Fitting an antibody to the tail completion protein gp17

The site on gp17, a tail completion protein from Bacillaceae, posed a problem of mixed chemistry. Its helices and strands placed greasy methionine and aromatic side chains among lysines and acids, so a binder had to cover nonpolar surface without stranding charges.

The target sequence: MDSLDMFYQALKADPYISEQVGPRIKYYEYPESGDVDKPYMVLEEIAPSEPGSYADGTWLTLSVFVHVEIWSPNRTTTRLLAEKVRDHIWDTFKIRQVGGLTEYDNEVFRDARRYQGSVYREDLDQL

The starting antibody Fv: VH: EVQLVQSGRGLVRPGGSLRLSCAASGFTFSDYQMSWVRQGPGMGLEWVSTILVVLSMKYYVDSVKGRFTISRDNSKDTLFLHMTSLRAEDTAVYYCAKLNSTPDTGSYFDSWGQGTLVTVSS VL: DIVMTQSPSTLSASVGDRVTITCRASQSSSSYLAWYQQKPGKAPKLLMYKTSTLHTGVPSRFSGSGSGTEFTLTISSLQTDDFATYYCQKDLAITITFGPGTKVEIK

The two are predicted to dock like this:
Amino acid sequence: MDSLDMFYQALKADPYISEQVGPRIKYYEYPESGDVDKPYMVLEEIAPSEPGSYADGTWLTLSVFVHVEIWSPNRTTTRLLAEKVRDHIWDTFKIRQVGGLTEYDNEVFRDARRYQGSVYREDLDQL
Amino acid sequence: EVQLVQSGRGLVRPGGSLRLSCAASGFTFSDYQMSWVRQGPGMGLEWVSTILVVLSMKYYVDSVKGRFTISRDNSKDTLFLHMTSLRAEDTAVYYCAKLNSTPDTGSYFDSWGQGTLVTVSS
Amino acid sequence: DIVMTQSPSTLSASVGDRVTITCRASQSSSSYLAWYQQKPGKAPKLLMYKTSTLHTGVPSRFSGSGSGTEFTLTISSLQTDDFATYYCQKDLAITITFGPGTKVEIK
């Protein structure tokens, strides 16, 4: 399981986040050709996910440590979007915000937060 | 090279149940999201359900919520759609499809099964 | 929810004609759109994704363009193999939506 794909798919599924950011969610860096006049988001894996909570010769959990940056020319939009991400990640995965900072530079607001926790494997044989 | 081979046709009465299967080969099944897409007689394409790789999270079109269950068995490279409380409106050809969804490409289906006709009639 | 429309719904054309199909989305949710070709009794087949990137094996007479809410599929010189129904497709969040289809018929 890839923690960036995990975050991307969950964040994309939220209607508000998807409406505000649209296709402007990228891994590690935002391309120079990208639209910077609208909110955009950059995801980065701080540490590789590791298996945990072993039982019956397999693992039950996966560690997660992911950085989420939000960039926008609008202060209020940047803050609301970051708060929605924090709440949605908690609601979806029970993963906590463990740090963050805000910046304003060159007419752009940046909100950068880190999320850390563990998730259970939920794939079961069904049907 | 990529192949999605679906179960044969099904005939069921209203209120009945049916389980569709889709056997995958030619790619690492567990790395990809999978979807069901249906097409009613003379109709266009309608997305039905997607199962993610992430925690096997499952999403459905509103008209089938609570009645249909998507699932996968990664050890057998097989996708399933368990349908219950079937209605005449569910009559369609059901396709399984391999979903690509990344930040750089958006979402699109690069491979499709041959289709399974499901007929719901009394 | 995103609503997709296509125009025209049916198009009659001759071999060698230039054909243009338009897809419109009710919201500007993404610049990424996919196109599919479907022949009667067959599964859909991917033509292009990311609005204009041809899928492997698709002839260069097919091209795509557009952004925001309006997208086009162009066939520069129609061939006999191109008589089919064409669907556009976008996503919004996790929901995937297809256009209603454009049938290209022999004139």
């Amino acid at each position: 399981m890839d923690s960036l794909d995990m975050f991307y798919q969950a964040l994309k599924a939220d209607p508000y986040i998807s409406e505000q950011v649209g296709p402007r969610i990228k891994y590690y860096e935002y391309p120079e050709s990208g639209d910077v006049d609208k909110p955009y988001m950059v995801l980065e894996e701080i540490a590789p996910s590791e298996p945990g909570s072993y039982a019956d010769g397999t693992w039950l959990t996966l560690s997660v440590f992911v950085h989420v940056e939000i960039w926008s020319p609008n202060r209020t939009t940047t803050r609301l979007l970051a708060e929605k991400v924090r709440d949605h990640i908690w609601d979806t995965f029970k993963i906590r915000q463990v740090g963050g900072l805000t910046e304003y530079d060159n007419e752009v607001f940046r909100d950068a937060r880190r999320y850390q926790g563990s998730v259970y494997r939920e794939d079961l044989d069904q049907l | 090279e990529v192949q999605l081979v679906q179960s044969g046709r099904g005939l069921v009465r209203p209120g009945g149940s049916l389980r569709l299967s889709c056997a995958a080969s030619g790619f690492t099944f567990s790395d990809y999201q999978m979807s069901w897409v249906r097409q009613g007689p003379g109709m266009g394409l309608e997305w039905v359900s997607t199962i993610l790789v992430v925690l096997s999270m499952k999403y459905y079109v509103d008209s089938v919520k609570g009645r249909f269950t998507i699932s996968r068995d990664n050890s057998k490279d097989t996708l399933f759609l368990h349908m219950t409380s079937l209605r005449a409106e569910d009559t369609a050809v059901y396709y399984c499809a391999k979903l690509n969804s990344t930040p750089d490409t958006g979402s699109y289906f690069d491979s499709w099964g041959q289709g399974t006709l499901v007929t719901v009639s009394s | 929810d995103i609503v997709m429309t296509q125009s025209p719904s049916t198009l009659s054309a001759s071999v060698g004609d230039r054909v243009t199909i338009t897809c419109r989305a009710s919201q500007s949710s993404s610049s990424y759109l996919a196109w599919y070709q479907q022949k009667p009794g067959k599964a859909p087949k991917l033509l292009m994704y990311k609005t204009s990137t041809l899928h492997t094996g698709v002839p260069s007479r097919f091209s795509g363009s557009g952004s925001g809410t309006e997208f086009t599929l162009t066939i520069s010189s129609l061939q006999t193999d191109d008589f089919a129904t064409y669907y556009c497709q976008k996503d919004l969040a996790i929901t995937i939506t297809f256009g209603p289809g454009t049938k290209v018929e022999i004139k």

Structures and effects all came from comparing computed models, and nothing was measured. H: and L: mark the antibody's heavy and light chains, each numbered sequentially; residues without a prefix belong to the target.

The starting design was the first lead. Its CDR-H2 loop lay against Met6, Ala13, Thr92 and Phe93, CDR-H3 reached Tyr8, Gln9, Lys12, Lys26 and Tyr27, and L:Asp91 formed a salt bridge with Lys12.

Step 1 made H:p.Pro103Tyr, and the model predicted that the antibody would bind worse. In CDR-H3, the proline had rested against Tyr8, Lys26 and Tyr27, with a backbone hydrogen bond to Lys26. The variant could not be placed reliably, perhaps because tyrosine lacks the ring that restrains proline's backbone.

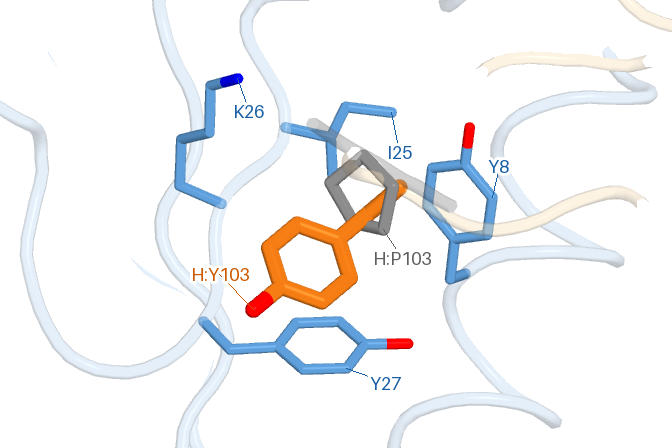
H:p.Pro103Tyr beside Tyr8, Lys26 and Tyr27, with the old side chain gray, the new one orange and target residues blue. The close-ups each come from a single predicted structure, whose polar contacts are dashed; the text counts only contacts that most of the models share.

For predicted binding, H:p.Met57Phe in step 2 was harmful. This CDR-H2 methionine had leaned on Thr92, and no dependable pose emerged with phenylalanine. A rigid ring may fit poorly where a flexible chain could adapt.

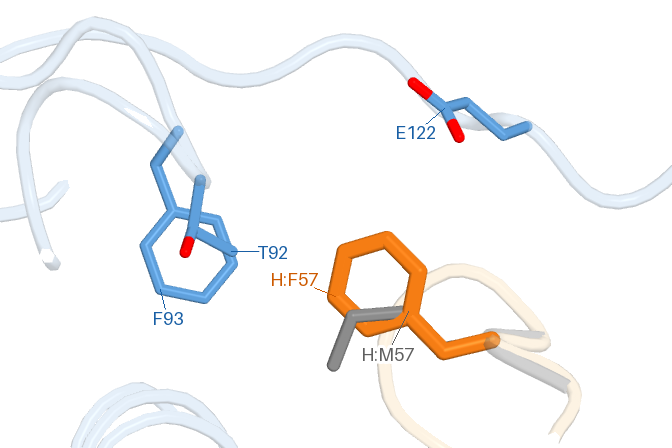
H:p.Met57Phe, overlaid on the earlier pose, near Thr92, Phe93 and Glu122.

In step 3, H:p.Pro103Ser was predicted to weaken binding. The pose again became uncertain. Since a small replacement fared like a large one, bulk alone was an unlikely explanation; serine offers neither proline's stiffness nor its nonpolar face toward Tyr8 and Tyr27.

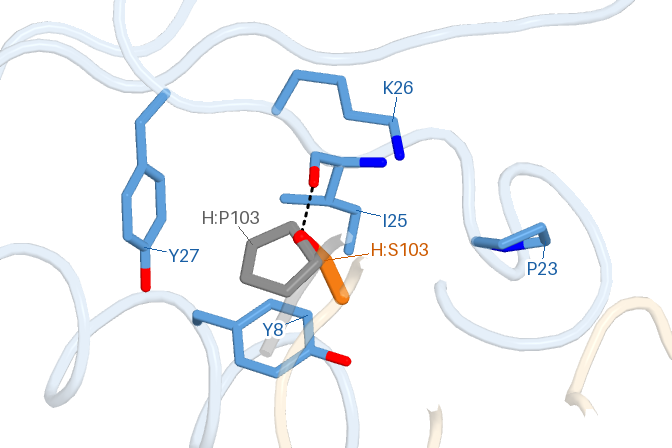
H:p.Pro103Ser with Tyr8, Lys26 and Tyr27.

Step 4 combined H:p.Val53Ile and L:p.Ala93Asp, and estimated affinity fell below that of the current lead. H:Val53 in CDR-H2 had no consistent partner, while the backbone of L:Ala93 in CDR-L3 had hydrogen-bonded to Ser18. An aspartate near Glu19 might be repelled, but the variant had no trustworthy pose and neither change was isolated.

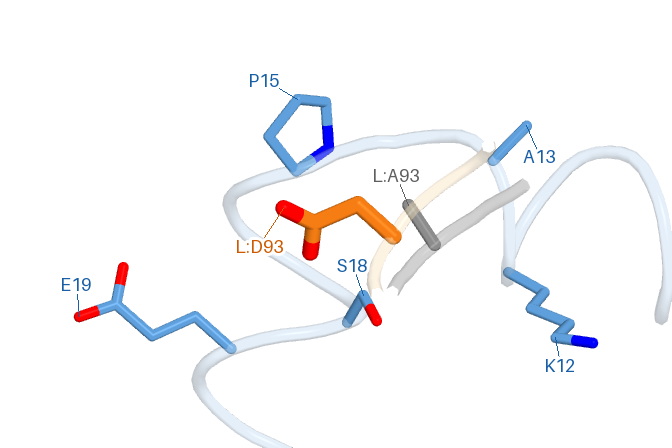
L:p.Ala93Asp, overlaid on the earlier pose, near Lys12, Ser18 and Glu19.

Step 5 paired H:p.Leu52Ile with H:p.Pro103Lys, which seemed to hurt in the model. H:Leu52 in CDR-H2 had only grazed Gln9. The complex became uncertain, as after the earlier proline losses, and lysine near Lys26 could add repulsion, although the isoleucine may also have contributed.

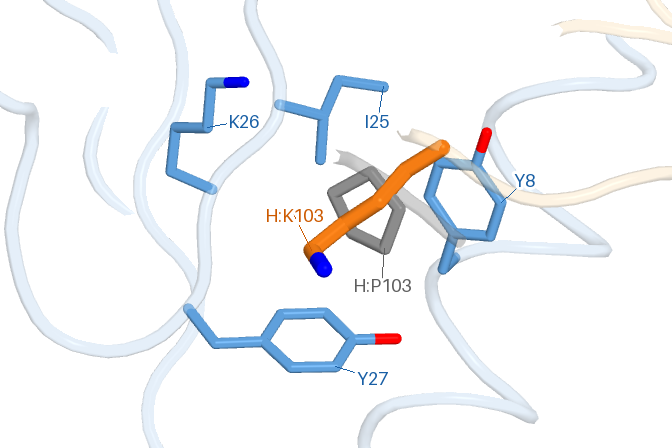
H:p.Pro103Lys with Tyr8, Lys26 and Tyr27.

With H:p.Leu52Phe and L:p.Ser29Lys in step 6, the antibody was expected to bind worse. The original residues had merely brushed Gln9 and, from CDR-L1, Pro23. Both replacements were larger, but without a credible pose the contacts could not explain the loss.

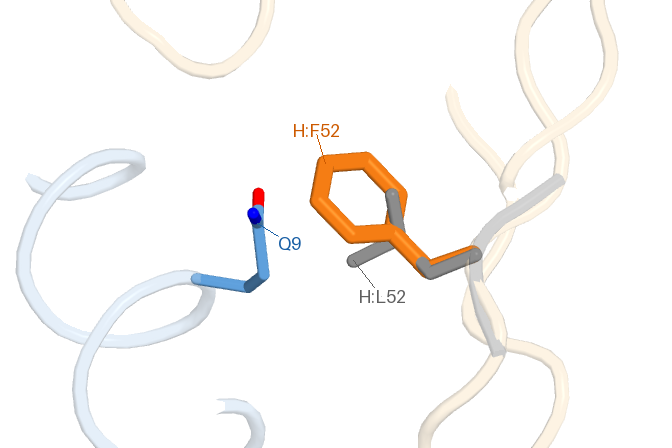
H:p.Leu52Phe, overlaid on the earlier pose, near Gln9.

Step 7, H:p.Pro103Glu, was detrimental to modelled binding. Glutamate might in principle pair with Lys26, yet no settled pose replaced the proline's contacts. With aromatic, small and charged replacements all faring poorly, proline's shape looked like the important property.

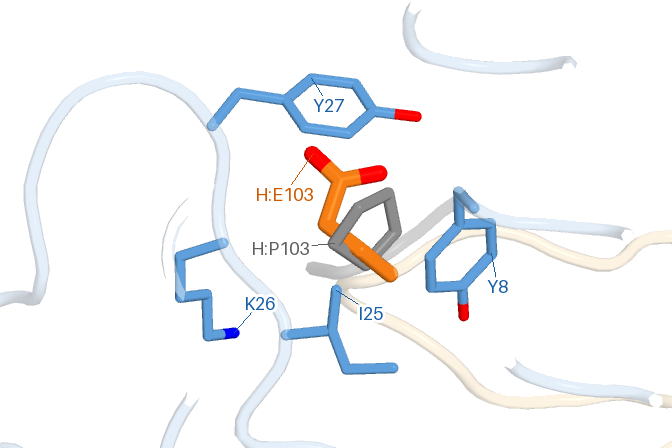
H:p.Pro103Glu with Tyr8, Lys26 and Tyr27.

The screen predicted weaker binding for H:p.Ser101Tyr in step 8. This CDR-H3 serine had hydrogen-bonded to Lys12 and, through its backbone, to Gln9. Tyrosine left the placement unresolved, possibly because its ring needed too much room against the target helix.

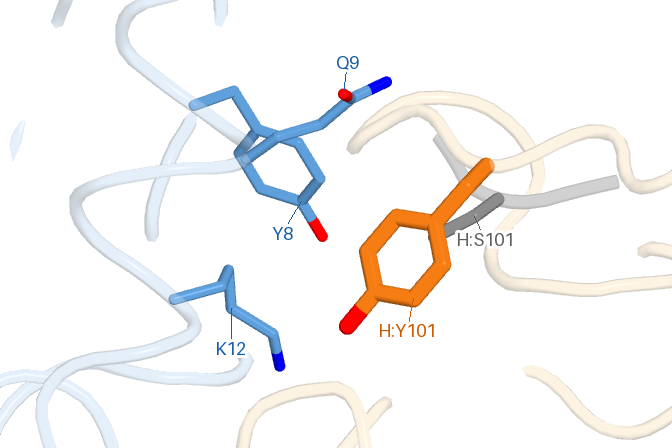
H:p.Ser101Tyr with Tyr8, Gln9 and Lys12.

In step 9, the estimated affinity of L:p.Ser29Glu was lower than the current lead's. The serine had hardly reached Pro23, so losing a reliable pose had no clear explanation in the contacts. Both variants carrying a long, charged residue here had now ranked lower.

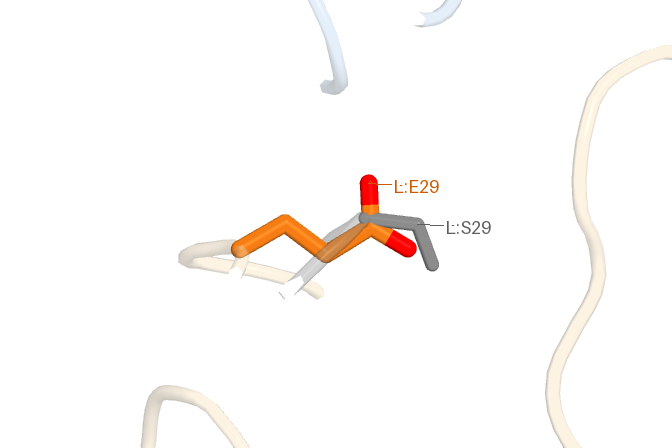
Close-up of L:p.Ser29Glu, with no target residue near enough to draw.

Step 10, H:p.Ser101Thr, appeared to help predicted binding and became the current lead. Serine's hydrogen bonds gave way to packing against Tyr8 and Lys12, suggesting room for an extra methyl group, though not for tyrosine's ring. The pose shifted: H:Val53 reached Met1 and H:Leu55 reached Asp123, while H:Val54 left Met6 and L:Ala93 lost its bond to Ser18.

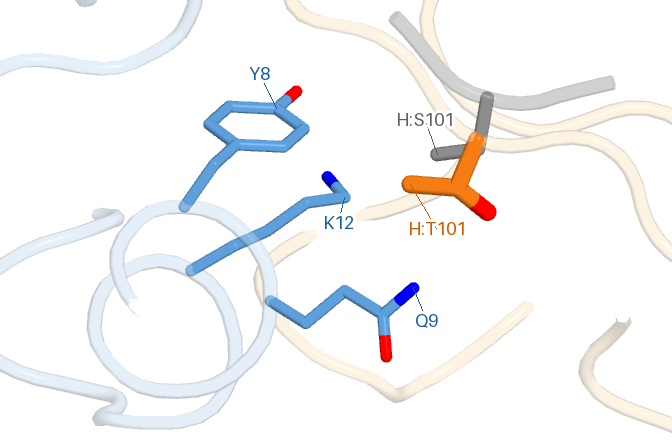
H:p.Ser101Thr with Tyr8, Gln9 and Lys12.

Step 11 made L:p.Leu92Phe and L:p.Ile94Ser in CDR-L3; the antibody was predicted to bind better, and both were kept. Leucine had no steady partner, whereas phenylalanine lay against Ser18 and Glu19, plausibly covering more helix surface. Serine retained isoleucine's contact with Ala13.

The pose moved again, bringing H:Val54 onto Met6 and H:Leu55 onto Met6 and Phe93. H:Val53 left Met1, H:Val54 left Phe93 and H:Leu55 left Thr92. Neither change could be credited alone.

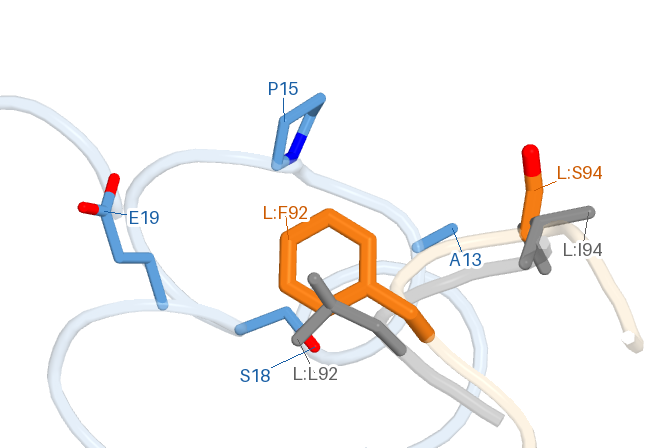
L:p.Leu92Phe and L:p.Ile94Ser with Ala13, Ser18 and Glu19.

For computed binding, H:p.Val53Lys in step 12 was beneficial, and it was carried forward. Valine had only skimmed Glu122. Lysine formed salt bridges with Asp2 and Asp5 and lay along Asp5, so its reach and positive charge probably suited this acidic patch. H:Thr101 also gained packing and a backbone hydrogen bond with Gln9.

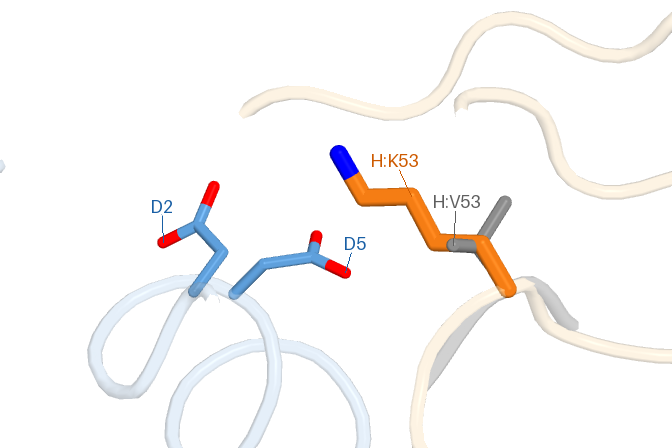
H:p.Val53Lys with Asp2 and Asp5.

In step 13, L:p.Thr95Ile was predicted to strengthen binding and joined the current lead. Neither residue at this CDR-L3 position touched the target consistently, so the effect was presumably indirect. L:Ser94 gained a hydrogen bond to Lys12, while L:Ala93 lost backbone bonds to Lys12 and Ser18, and H:Thr101 stopped packing on Gln9.

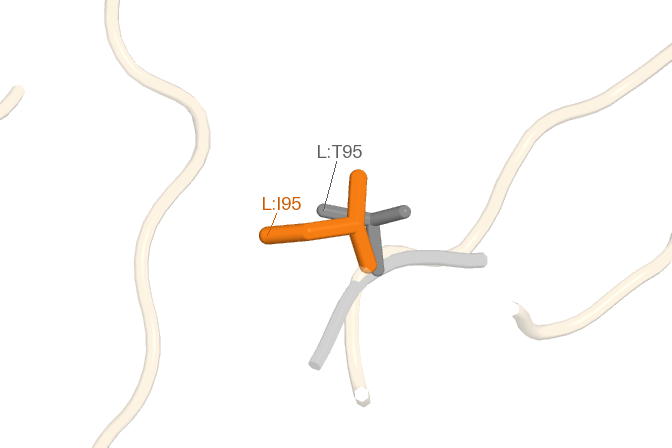
Close-up of L:p.Thr95Ile, with no target residue near enough to draw.

Step 14 combined H:p.Tyr59Ser and H:p.Thr101Tyr, and estimated affinity dropped far below the current lead's. H:Tyr59 in CDR-H2 had covered Ala13, and H:Thr101 had pressed against Lys12; the variant had no convincing pose. Crowding at H:101 would agree with step 8, but removing the ring over Ala13 could also have mattered.

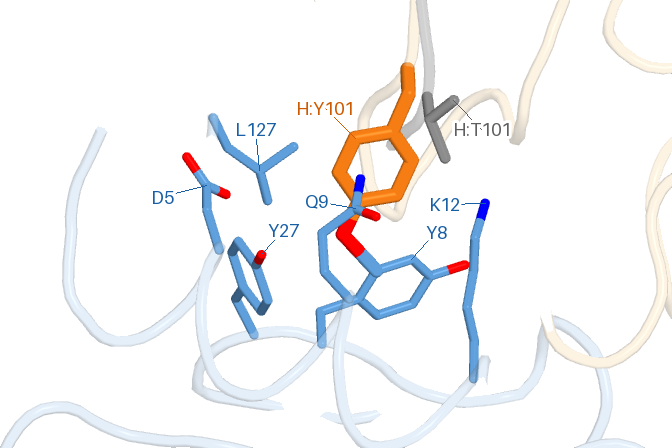
H:p.Thr101Tyr with Tyr8, Gln9, Lys12 and Tyr27.

H:p.Ser56Gly, in step 15, seemed to do little to modelled binding and was not kept. The CDR-H2 serine had scarcely met Glu122, and glycine had no lasting contact, suggesting the hydroxyl contributed little. Elsewhere, L:Tyr32 lost its packing on Pro23.

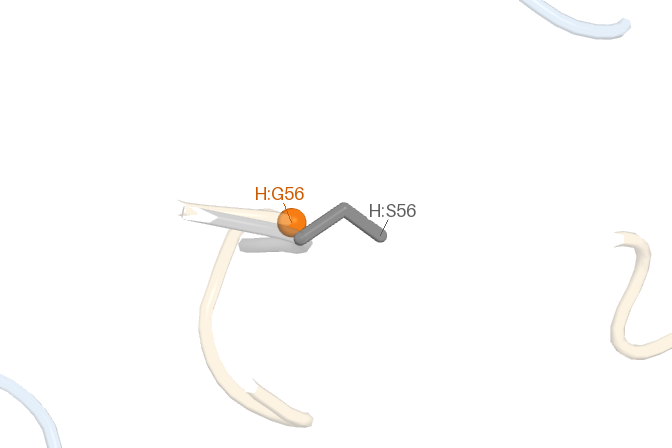
Close-up of H:p.Ser56Gly, with no target residue near enough to draw.

With H:p.Gln33Asn and L:p.Ser30Asp in step 16, the antibody was expected to bind better, and both entered the current lead. In CDR-H1, glutamine had brushed Asp5 and Gln9, and the shorter asparagine brushed only Gln9. In CDR-L1, aspartate turned serine's glancing contact with Pro23 into packing. That closer fit may have helped, but the changes were not separated.

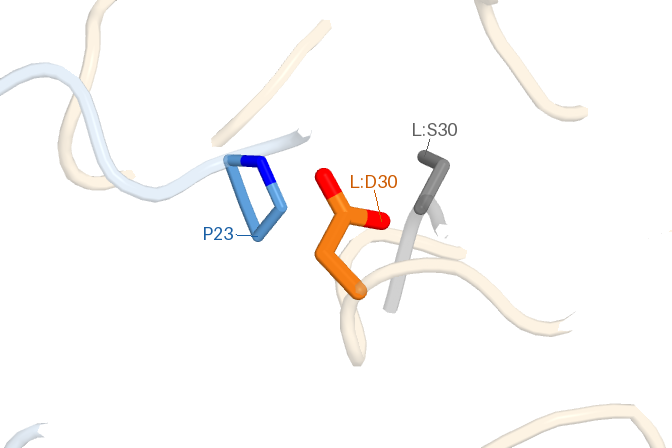
L:p.Ser30Asp beside Pro23, with the old binder overlaid on the new pose.

Step 17, H:p.Thr102Met, was about neutral for predicted binding, so threonine stayed. Its backbone hydrogen bond to Tyr8 became a faint touch, and neighboring H:Pro103 lost its backbone bond to Lys26. The contacts did not explain why these losses cost so little.

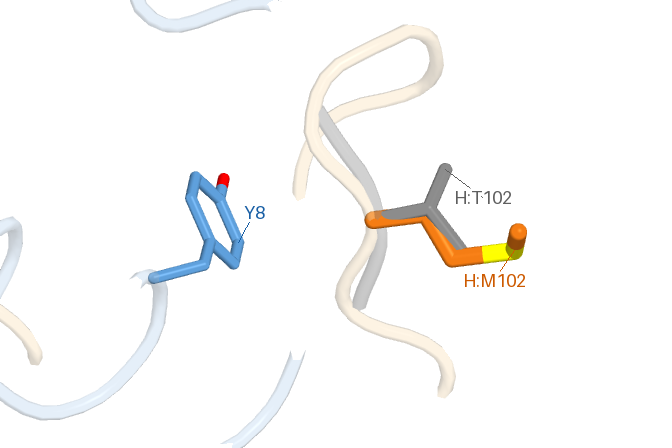
H:p.Thr102Met beside Tyr8.

The best design came from step 16, with a confidently modelled interface and far better predicted binding than the start. It carried H:p.Gln33Asn, H:p.Val53Lys, H:p.Ser101Thr, L:p.Ser30Asp, L:p.Leu92Phe, L:p.Ile94Ser and L:p.Thr95Ile.

Its sequence: VH: EVQLVQSGRGLVRPGGSLRLSCAASGFTFSDYNMSWVRQGPGMGLEWVSTILKVLSMKYYVDSVKGRFTISRDNSKDTLFLHMTSLRAEDTAVYYCAKLNTTPDTGSYFDSWGQGTLVTVSS VL: DIVMTQSPSTLSASVGDRVTITCRASQSSDSYLAWYQQKPGKAPKLLMYKTSTLHTGVPSRFSGSGSGTEFTLTISSLQTDDFATYYCQKDFASIITFGPGTKVEIK

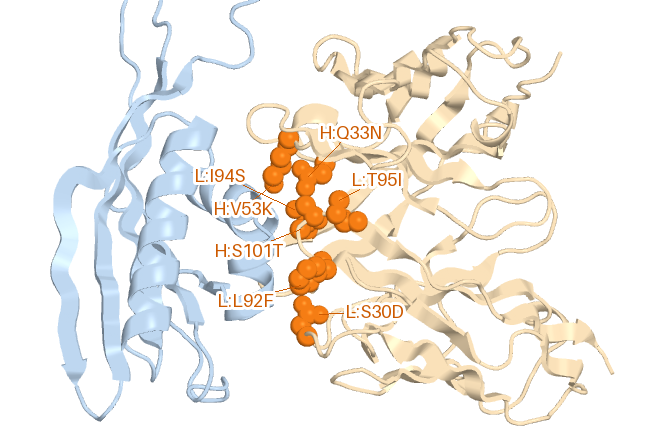
The whole final complex, with the target pale blue, the binder pale orange and side chains that differ from the start as orange spheres.

For this target, the predictions favored nonpolar cover from CDR-H2: H:Val54, H:Leu55 and H:Met57 over the patch around Met6 and Phe93, H:Leu52 on Gln9 and H:Tyr59 on Ala13. In CDR-H3, they favored a compact threonine at H:101 against Lys12 and proline at H:103 against Tyr8 and Tyr27. The best design also had an aromatic L:Phe92 over Ser18 and Glu19, and L:Asp30 against Pro23.

The target's lysines took acidic and hydrogen-bonding partners: L:Asp91 and L:Ser94 for Lys12, and H:Asp104 and L:Tyr32 for Lys26. Lysine was favored at H:53, although its salt bridges to Asp2 and Asp5 were not among the final model's steady contacts. Isoleucine at L:95 helped without touching the target.

The predictions argued against replacing H:Pro103, placing tyrosine at H:101 or phenylalanine at H:57, and putting long, charged side chains at L:29.